Designing a minibinder against a bacterial PaaI family thioesterase

The target is a bacterial PaaI family thioesterase with this sequence: MELLKVIQQSLDEPGFCRTLGIRAVSWDPNKRSLVLRMDKKADLEGGAGPGHMHGGAVGAFVDTAATFALLACGVENCPTANYRLDLLRPVFESGVTARATVRRRGRLLAVVDVDVIDDADRLVAIGRATFAILD

The starting minibinder, the first parent, has this sequence: SSLFGGDLTDEQDAALIAMINLAQEMLANGDDHSDEAIMAVIRRNNVTGFSDEELLEIARTIIEELQ

Co-folded model of the target and the binder:
Amino acid sequence: MELLKVIQQSLDEPGFCRTLGIRAVSWDPNKRSLVLRMDKKADLEGGAGPGHMHGGAVGAFVDTAATFALLACGVENCPTANYRLDLLRPVFESGVTARATVRRRGRLLAVVDVDVIDDADRLVAIGRATFAILD
Amino acid sequence: SSLFGGDLTDEQDAALIAMINLAQEMLANGDDHSDEAIMAVIRRNNVTGFSDEELLEIARTIIEELQ
Repeated sequence: MELLKVIQQSLDEPGFCRTLGIRAVSWDPNKRSLVLRMDKKADLEGGAGPGHMHGGAVGAFVDTAATFALLACGVENCPTANYRLDLLRPVFESGVTARATVRRRGRLLAVVDVDVIDDADRLVAIGRATFAILD
Repeated sequence: SSLFGGDLTDEQDAALIAMINLAQEMLANGDDHSDEAIMAVIRRNNVTGFSDEELLEIARTIIEELQ
């Protein structure tokens, strides 16, 4: 089964990722880079008013994108130890696209960088996530 | 496959996550990471689930991987 289809099936399982509404767009095995998409929807809006995506939804998307980039690399059990999120611009009347790039895969931990853009290709967030590898 | 000859317990999973967070803090603060300093951090934070020897090896591996 194609890797993107496997990732999409996992994203669509009942639970939080399905609640976010995420599509797998592409995987580059040479760069270890996964691209995911999260469309705007009312359930992701924050208190700034209609059309503004909640910063917490962006944060959840970053953690999810980083996790699935590791799964695409063959890591099966990788709980998040921590991640940093910098919200650089409001996400207004837009979905978001994440590029998660695996920077390090050690024996006990991994590090993944994530860039998030809006529909106008503006960089709206960056993150770095560190995972335990329990495989 | 398991790192230690079987599935890790929930306590052991938490210990690995805790050790990553504690090691990152030690490095960010410029703290000494000798065996003695590592064991002091482990004891102060009540990290359990592995032997002292195992926790030292885990910590040294994590510190190496973070650098």

All structures and binding effects described here are computed estimates, which only experiments could confirm.

What does L16Y, in the binder's first helix, do to the design? The mutant ranks far worse than the parent. Binder Leu16 rests against target Leu134. Tyrosine keeps that contact, reaches target Leu108 and Ala132, and hydrogen bonds to the backbone of target Leu108 and Ile133, but binder Asp13 loses its own contact with Leu134. The larger ring may disturb the seating of the helix, so added contacts need not mean a better fit.

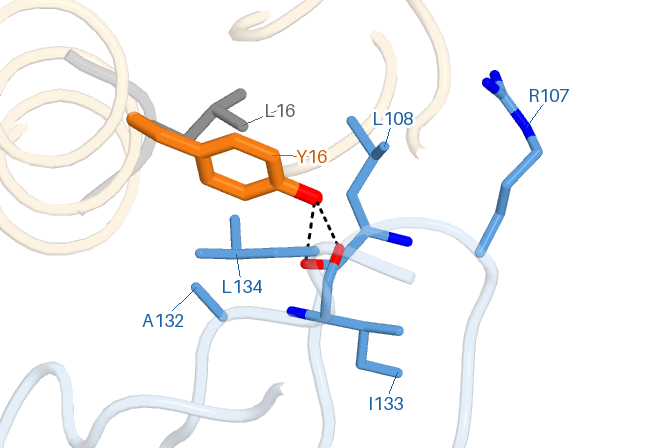
L16Y beside target Leu108, Ala132, Ile133 and Leu134, with the old side chain in gray, the new one in orange and target residues in blue. Each close-up shows one of several predicted models, with close polar atoms joined by dashes; the text follows the consensus of the predictions, so the two can differ.

How does the binder fare with I17Y in the first helix and I62W in the third? It comes out far behind in the prediction. In the parent, Ile17 lies on target Pro79 and Ala81, and Ile62 on target Leu108 and Leu109. With both aromatic rings present, the binder cannot be placed reliably on the target. Crowding is a plausible cause, though neither mutation can be blamed individually.

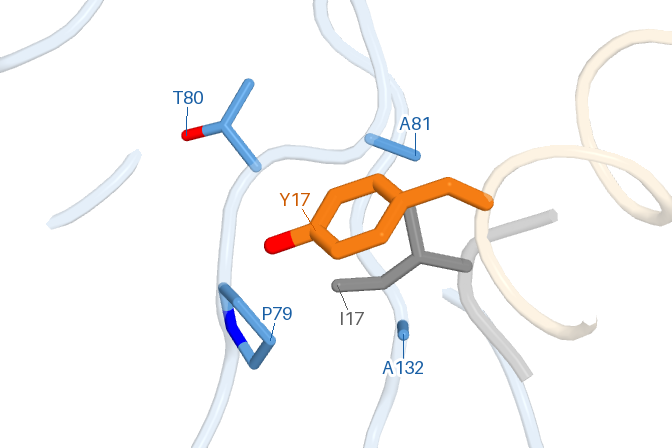
I17Y with target Pro79, Thr80, Ala81 and Ala132.

What about L3R, in the binder's N-terminal loop? The ranking is essentially unchanged. Binder Leu3 touches target Leu108, whereas arginine finds no lasting partner. Meanwhile, binder Gly6 gains backbone-to-backbone hydrogen bonds with target Leu134 and Asp135. The loop seems able to trade one attachment for another, and the parent stays as it is.

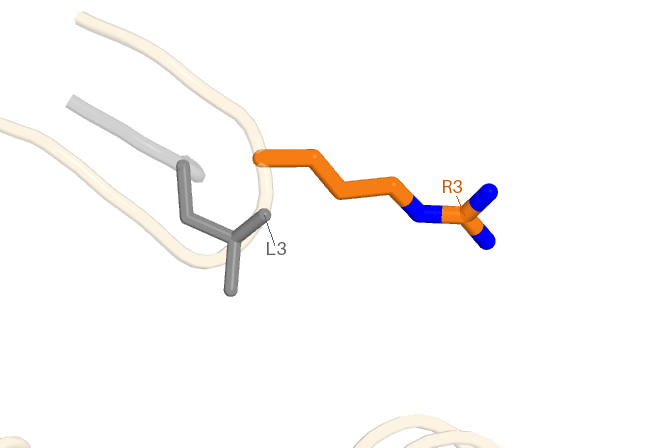
L3R, with the old binder laid onto the new pose and no target residue near enough to draw.

What is the effect of Q24L, in the first helix? This mutation is computed to be unfavorable. The amide of binder Gln24 hydrogen bonds to target Asn82 and Thr130, two polar strand residues. A leucine side chain cannot form those bonds and only grazes the pair, which suggests that this patch needs a polar partner.

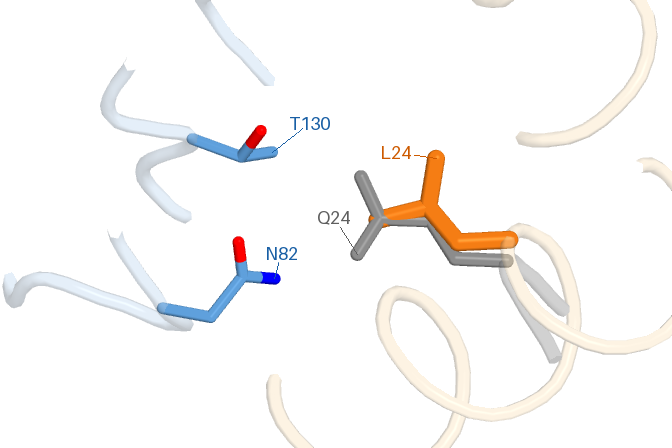
Q24L facing target Asn82 and Thr130.

Where does E65Y, in the third helix, leave the design? It ranks worse. Binder Glu65 lies against target Gly106, Arg107 and Leu109 and hydrogen bonds to the backbone of Arg107, Leu108 and Leu109. Tyrosine bonds with target Arg104 and Val111 instead. Binder Ile58 gains a contact with target Leu108, but binder Ile62 loses that leucine and binder Leu66 loses target Leu109. A carboxylate can accept hydrogen bonds from several backbone amides at once, which probably suits this target loop better than a ring with a single hydroxyl.

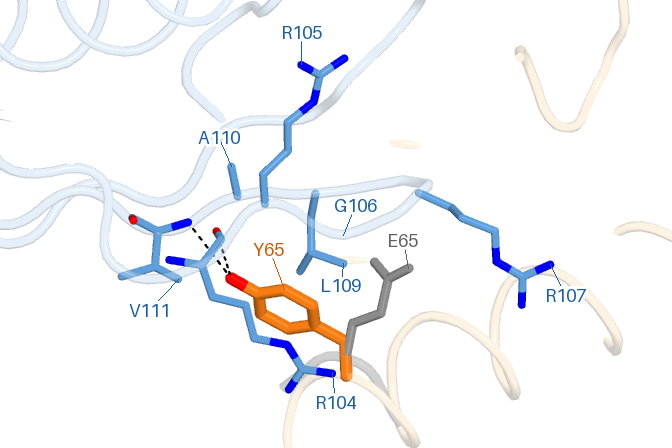
E65Y among target Arg104, Gly106, Arg107, Leu109 and Val111.

How does I20Y, in the first helix, compare with the parent? The mutant is a far poorer predicted binder. Binder Ile20 nestles among target Ala81, Leu109 and Ala132, a nonpolar patch on the strands. With tyrosine, no trustworthy bound arrangement emerges, perhaps because the space cannot hold a long ring with a polar tip.

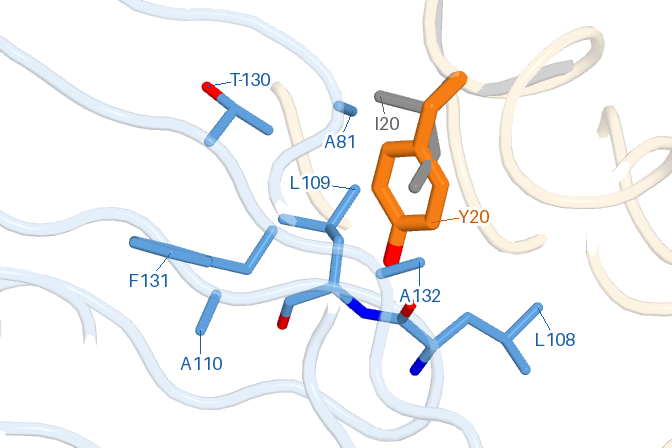
I20Y laid onto the parent's pose, with target Ala81, Leu109, Thr130 and Ala132.

What happens one residue along, with N21F? This mutant ranks far worse. Binder Asn21 hydrogen bonds to the backbone of target Ala81 and to target Asn82. Phenylalanine holds no consistent contact, although binder Leu16 picks up target Leu108 and Ala132. The small amide apparently matches this polar spot in a way that a hydrophobic ring cannot.

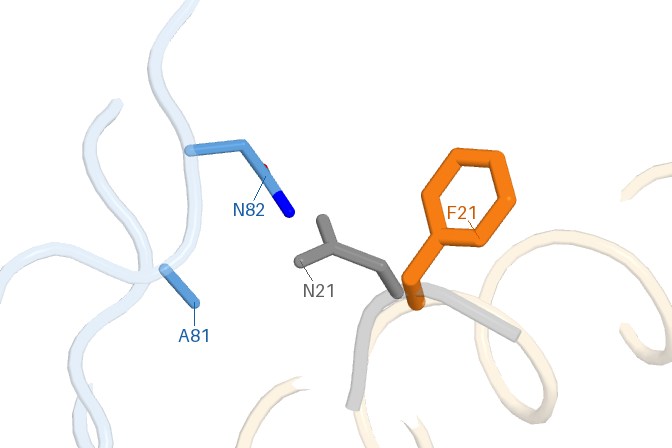
N21F near target Ala81 and Asn82.

What comes of pairing T61D with I62V in the third helix? The mutant comes out about level with the parent and is not kept. Binder Thr61 leans on target Leu108, while the new aspartate forms a salt bridge with target Arg107. The shorter Val62 of the binder retains target Leu108 but no longer reaches Leu109. A gain in charge pairing may offset lost packing, or both changes may matter little.

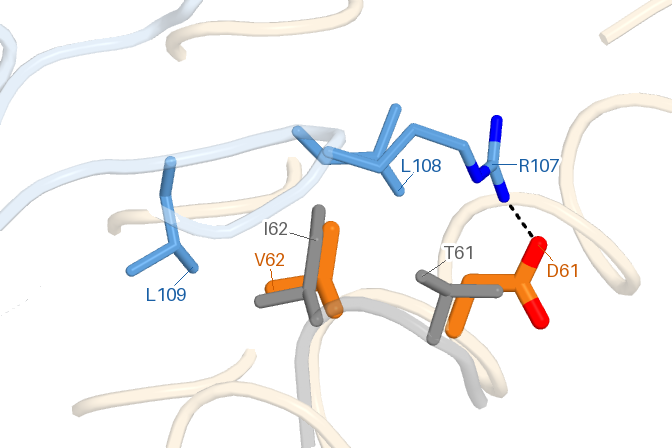
T61D and I62V with target Arg107, Leu108 and Leu109.

How does I17Y fare when its companion is E64Q, in the third helix? The pair is computed to be strongly unfavorable. Binder Tyr17 keeps target Pro79 but exchanges Ala81 for Ala132. Binder Asp13 and Leu16 both lose target Leu134, and binder Asn21 loses its bond to the target Ala81 backbone. Binder Glu64 only brushes target Arg104, and glutamine has no stable partner. The losses along the first helix point toward the tyrosine, though it is not tested alone.

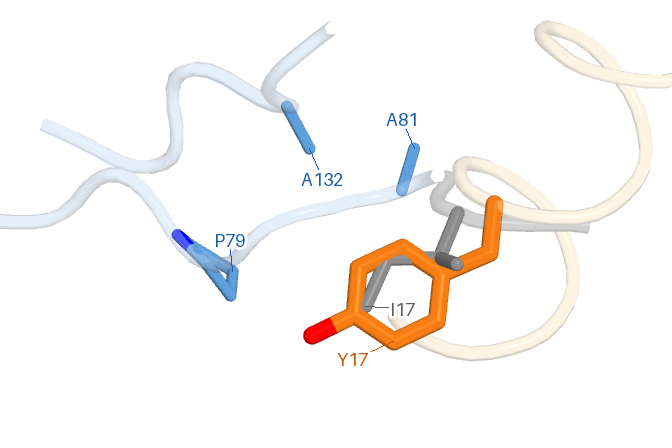
I17Y beside target Pro79, Ala81 and Ala132.

What does I62M do on its own? The mutant ranks better and becomes the parent. Like isoleucine, binder Met62 sits against target Leu108 and Leu109. Binder Ile58 now also settles on Leu108, while binder Asn21 loses its bond to the target Ala81 backbone. Methionine is flexible and unbranched, so it may mold itself more closely to the two leucines, though the contacts alone do not establish why it helps.

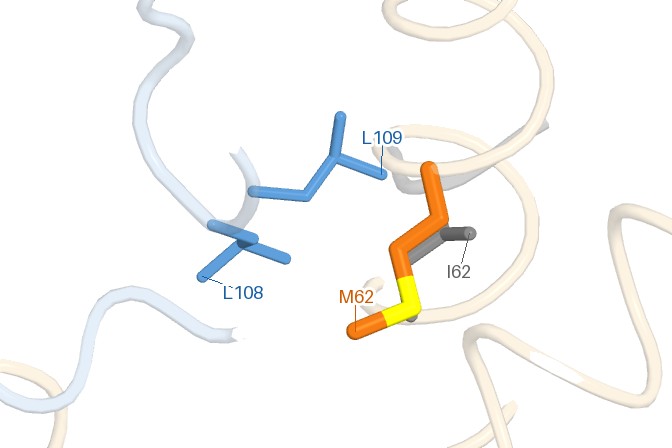
I62M against target Leu108 and Leu109.

With Met62 in place, what is the result of I17W? It comes out behind the new parent in the prediction. Tryptophan keeps the isoleucine's contacts with target Pro79 and Ala81 and adds Ala132, and binder Glu64 and Glu65 engage target Arg104. However, binder Asp13 and Leu16 lose target Leu134, and binder Ile20 loses target Ala132. Leu134 is also released in the I17Y and E64Q mutant, which suggests that a large ring here shifts the first helix.

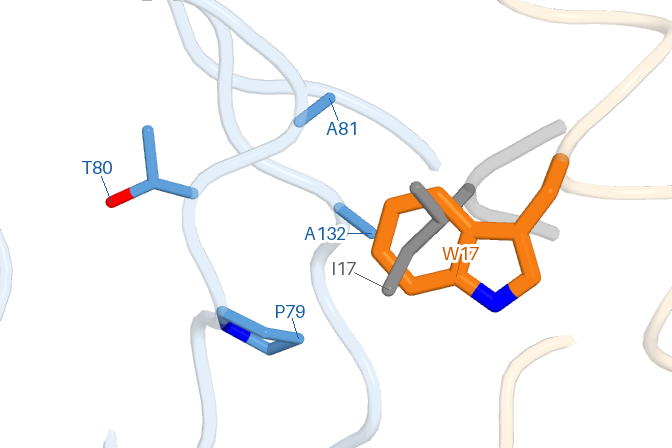
I17W with target Pro79, Thr80, Ala81 and Ala132.

What if L3F in the loop is combined with L16V in the first helix? The result is a better predicted binder, and both mutations join I62M in the parent. Binder Phe3 covers target Arg107 as well as Leu108, while binder Val16 keeps the leucine's contact with target Leu134. Binder Phe4 gains target Leu108, binder Ser2 replaces Ser1 in bonding to the target Asp135 backbone, and binder Asn21 recovers its bond to target Ala81. Broader aromatic packing may explain the gain, but the effects of the two mutations cannot be separated.

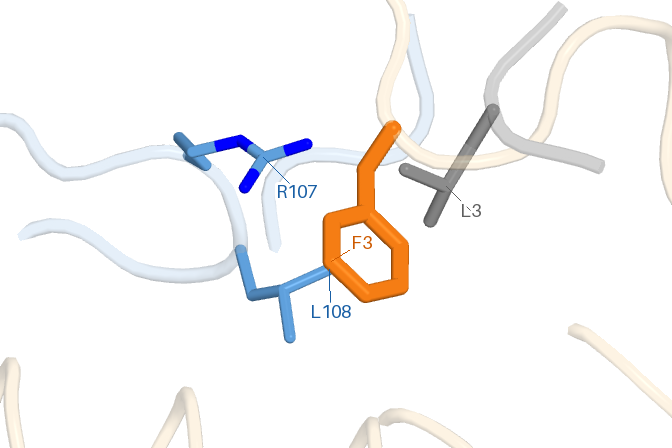
L3F beside target Arg107 and Leu108.

How do L8P in the loop and E57R in the third helix affect this parent? Together they rank worse. Binder position 8 only skims target Leu134 as either leucine or proline, and position 57 has no persistent target contact in either form. Binder Ser2 loses its bond to the target Asp135 backbone, but contacts at the mutated positions do not explain the result.

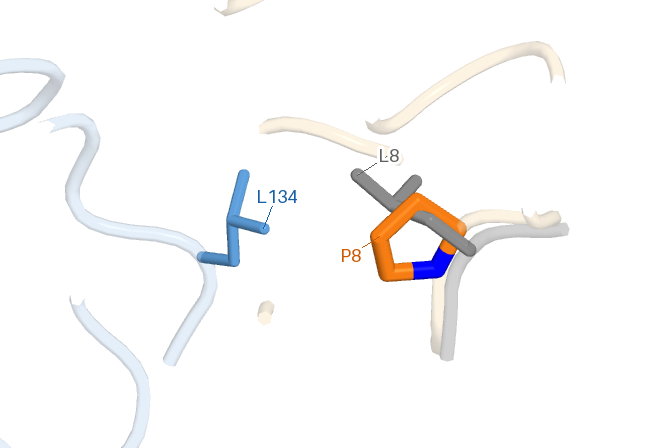
L8P near target Leu134.

Where do N21D in the first helix and E64L in the third take the design? The mutant falls far behind in the prediction. In the parent, Asn21 hydrogen bonds to target Asn82 and the Ala81 backbone, while binder Glu64 hardly reaches target Arg104. The mutant has no dependable placement on the target. Aspartate is about the size of asparagine, but its side chain is charged and cannot donate a hydrogen bond, which makes it the likelier cause, although a role for E64L cannot be excluded.

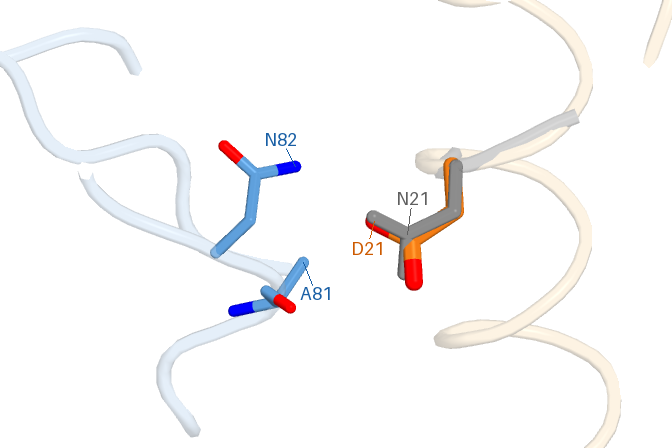
N21D laid onto the parent's pose, with target Ala81 and Asn82.

What does L8P do without E57R? It is computed to be unfavorable, so the proline alone is enough to set the design back. The faint contact of binder Leu8 with target Leu134 disappears, and binder Phe4 loses target Leu108. Proline restricts the backbone, and since both Pro8 mutants lose a contact elsewhere in the loop, it may alter the loop's shape.

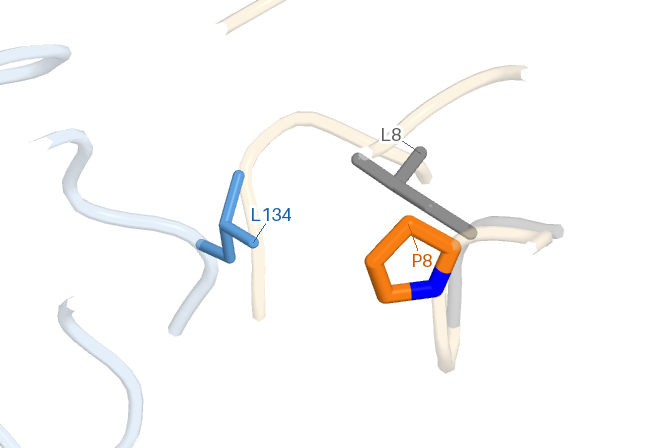
L8P on its own, with target Leu134.

What follows from S2E in the loop together with I58M in the third helix? The mutant ranks about the same, and the parent is retained. Binder Ser2 hydrogen bonds to the target Asp135 backbone, whereas glutamate only grazes that residue and binder Ser1 takes over the bonding. Binder Met58 rests on target Leu108, which Ile58 scarcely reaches in this parent. These exchanges may be minor, or they may cancel.

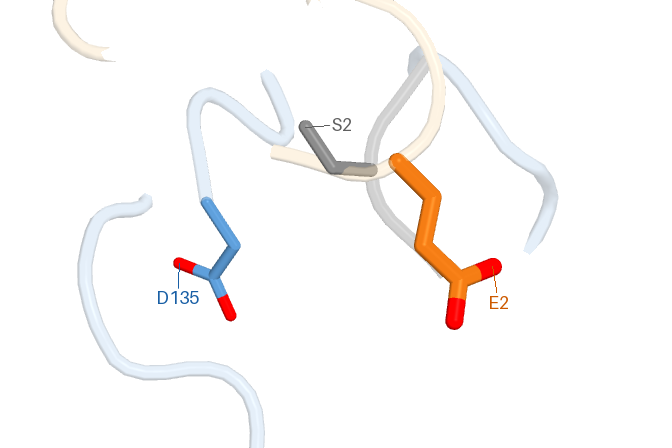
S2E beside target Asp135.

How does S2E fare by itself? It is computed to be roughly neutral and is not kept. In place of the serine's bond, binder Glu2 makes a backbone-to-backbone hydrogen bond with target Asp135, and binder Ser1 also bonds to that residue's backbone. The loop seems able to hold Asp135 without serine at position 2, and the similar result with and without I58M suggests that this methionine adds little.

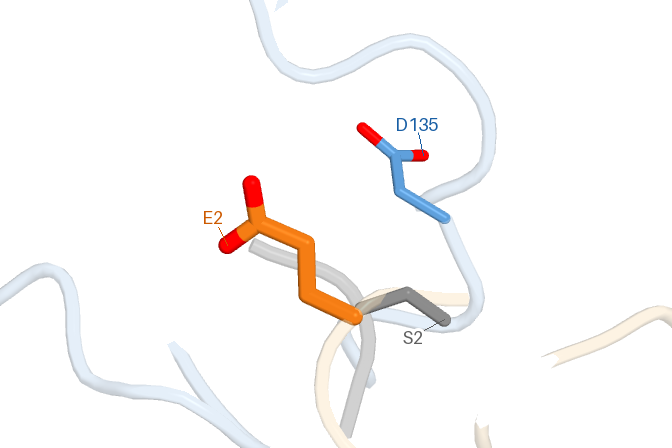
S2E on its own, with target Asp135.

The best design overall carries L3F, L16V and I62M. It ranks far better than the starting minibinder, and its interface is predicted with confidence. Its sequence is: SSFFGGDLTDEQDAAVIAMINLAQEMLANGDDHSDEAIMAVIRRNNVTGFSDEELLEIARTMIEELQ

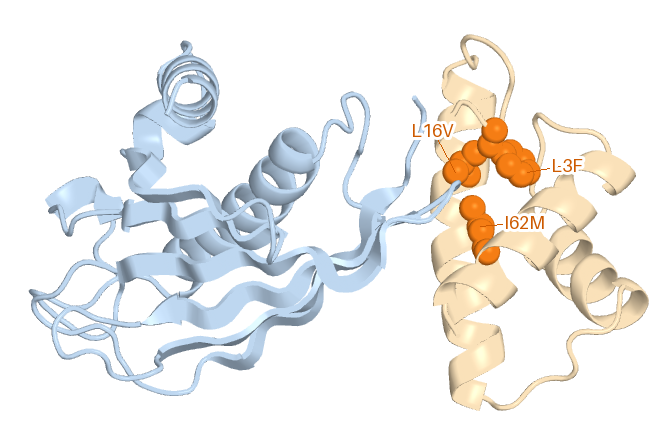
The whole final complex, with the target in pale blue, the binder in pale orange and the side chains changed by L3F, L16V and I62M as orange spheres.

Against this target, the predictions favor nonpolar side chains of modest size along the binder's first helix: Val16 on target Leu134, Ile17 on target Pro79 and Ala81, and Ile20 among target Ala81, Leu109 and Ala132. Around target Leu108 and Leu109, they favor a flexible methionine at binder position 62, flanked by Thr61 and Leu66. Binder Phe3 and Phe4 add aromatic cover on target Leu108, though the benefit of Phe3 is seen only together with Val16.

The predictions also favor keeping the polar anchors: the amides of binder Asn21 and Gln24 facing target Asn82, Thr130 and the Ala81 backbone, and the carboxylate of binder Glu65 against the target backbone from Arg107 to Leu109. They disfavor large aromatic rings at binder positions 16, 17 and 20, hydrophobic or aromatic replacements for the polar anchors, and proline at position 8.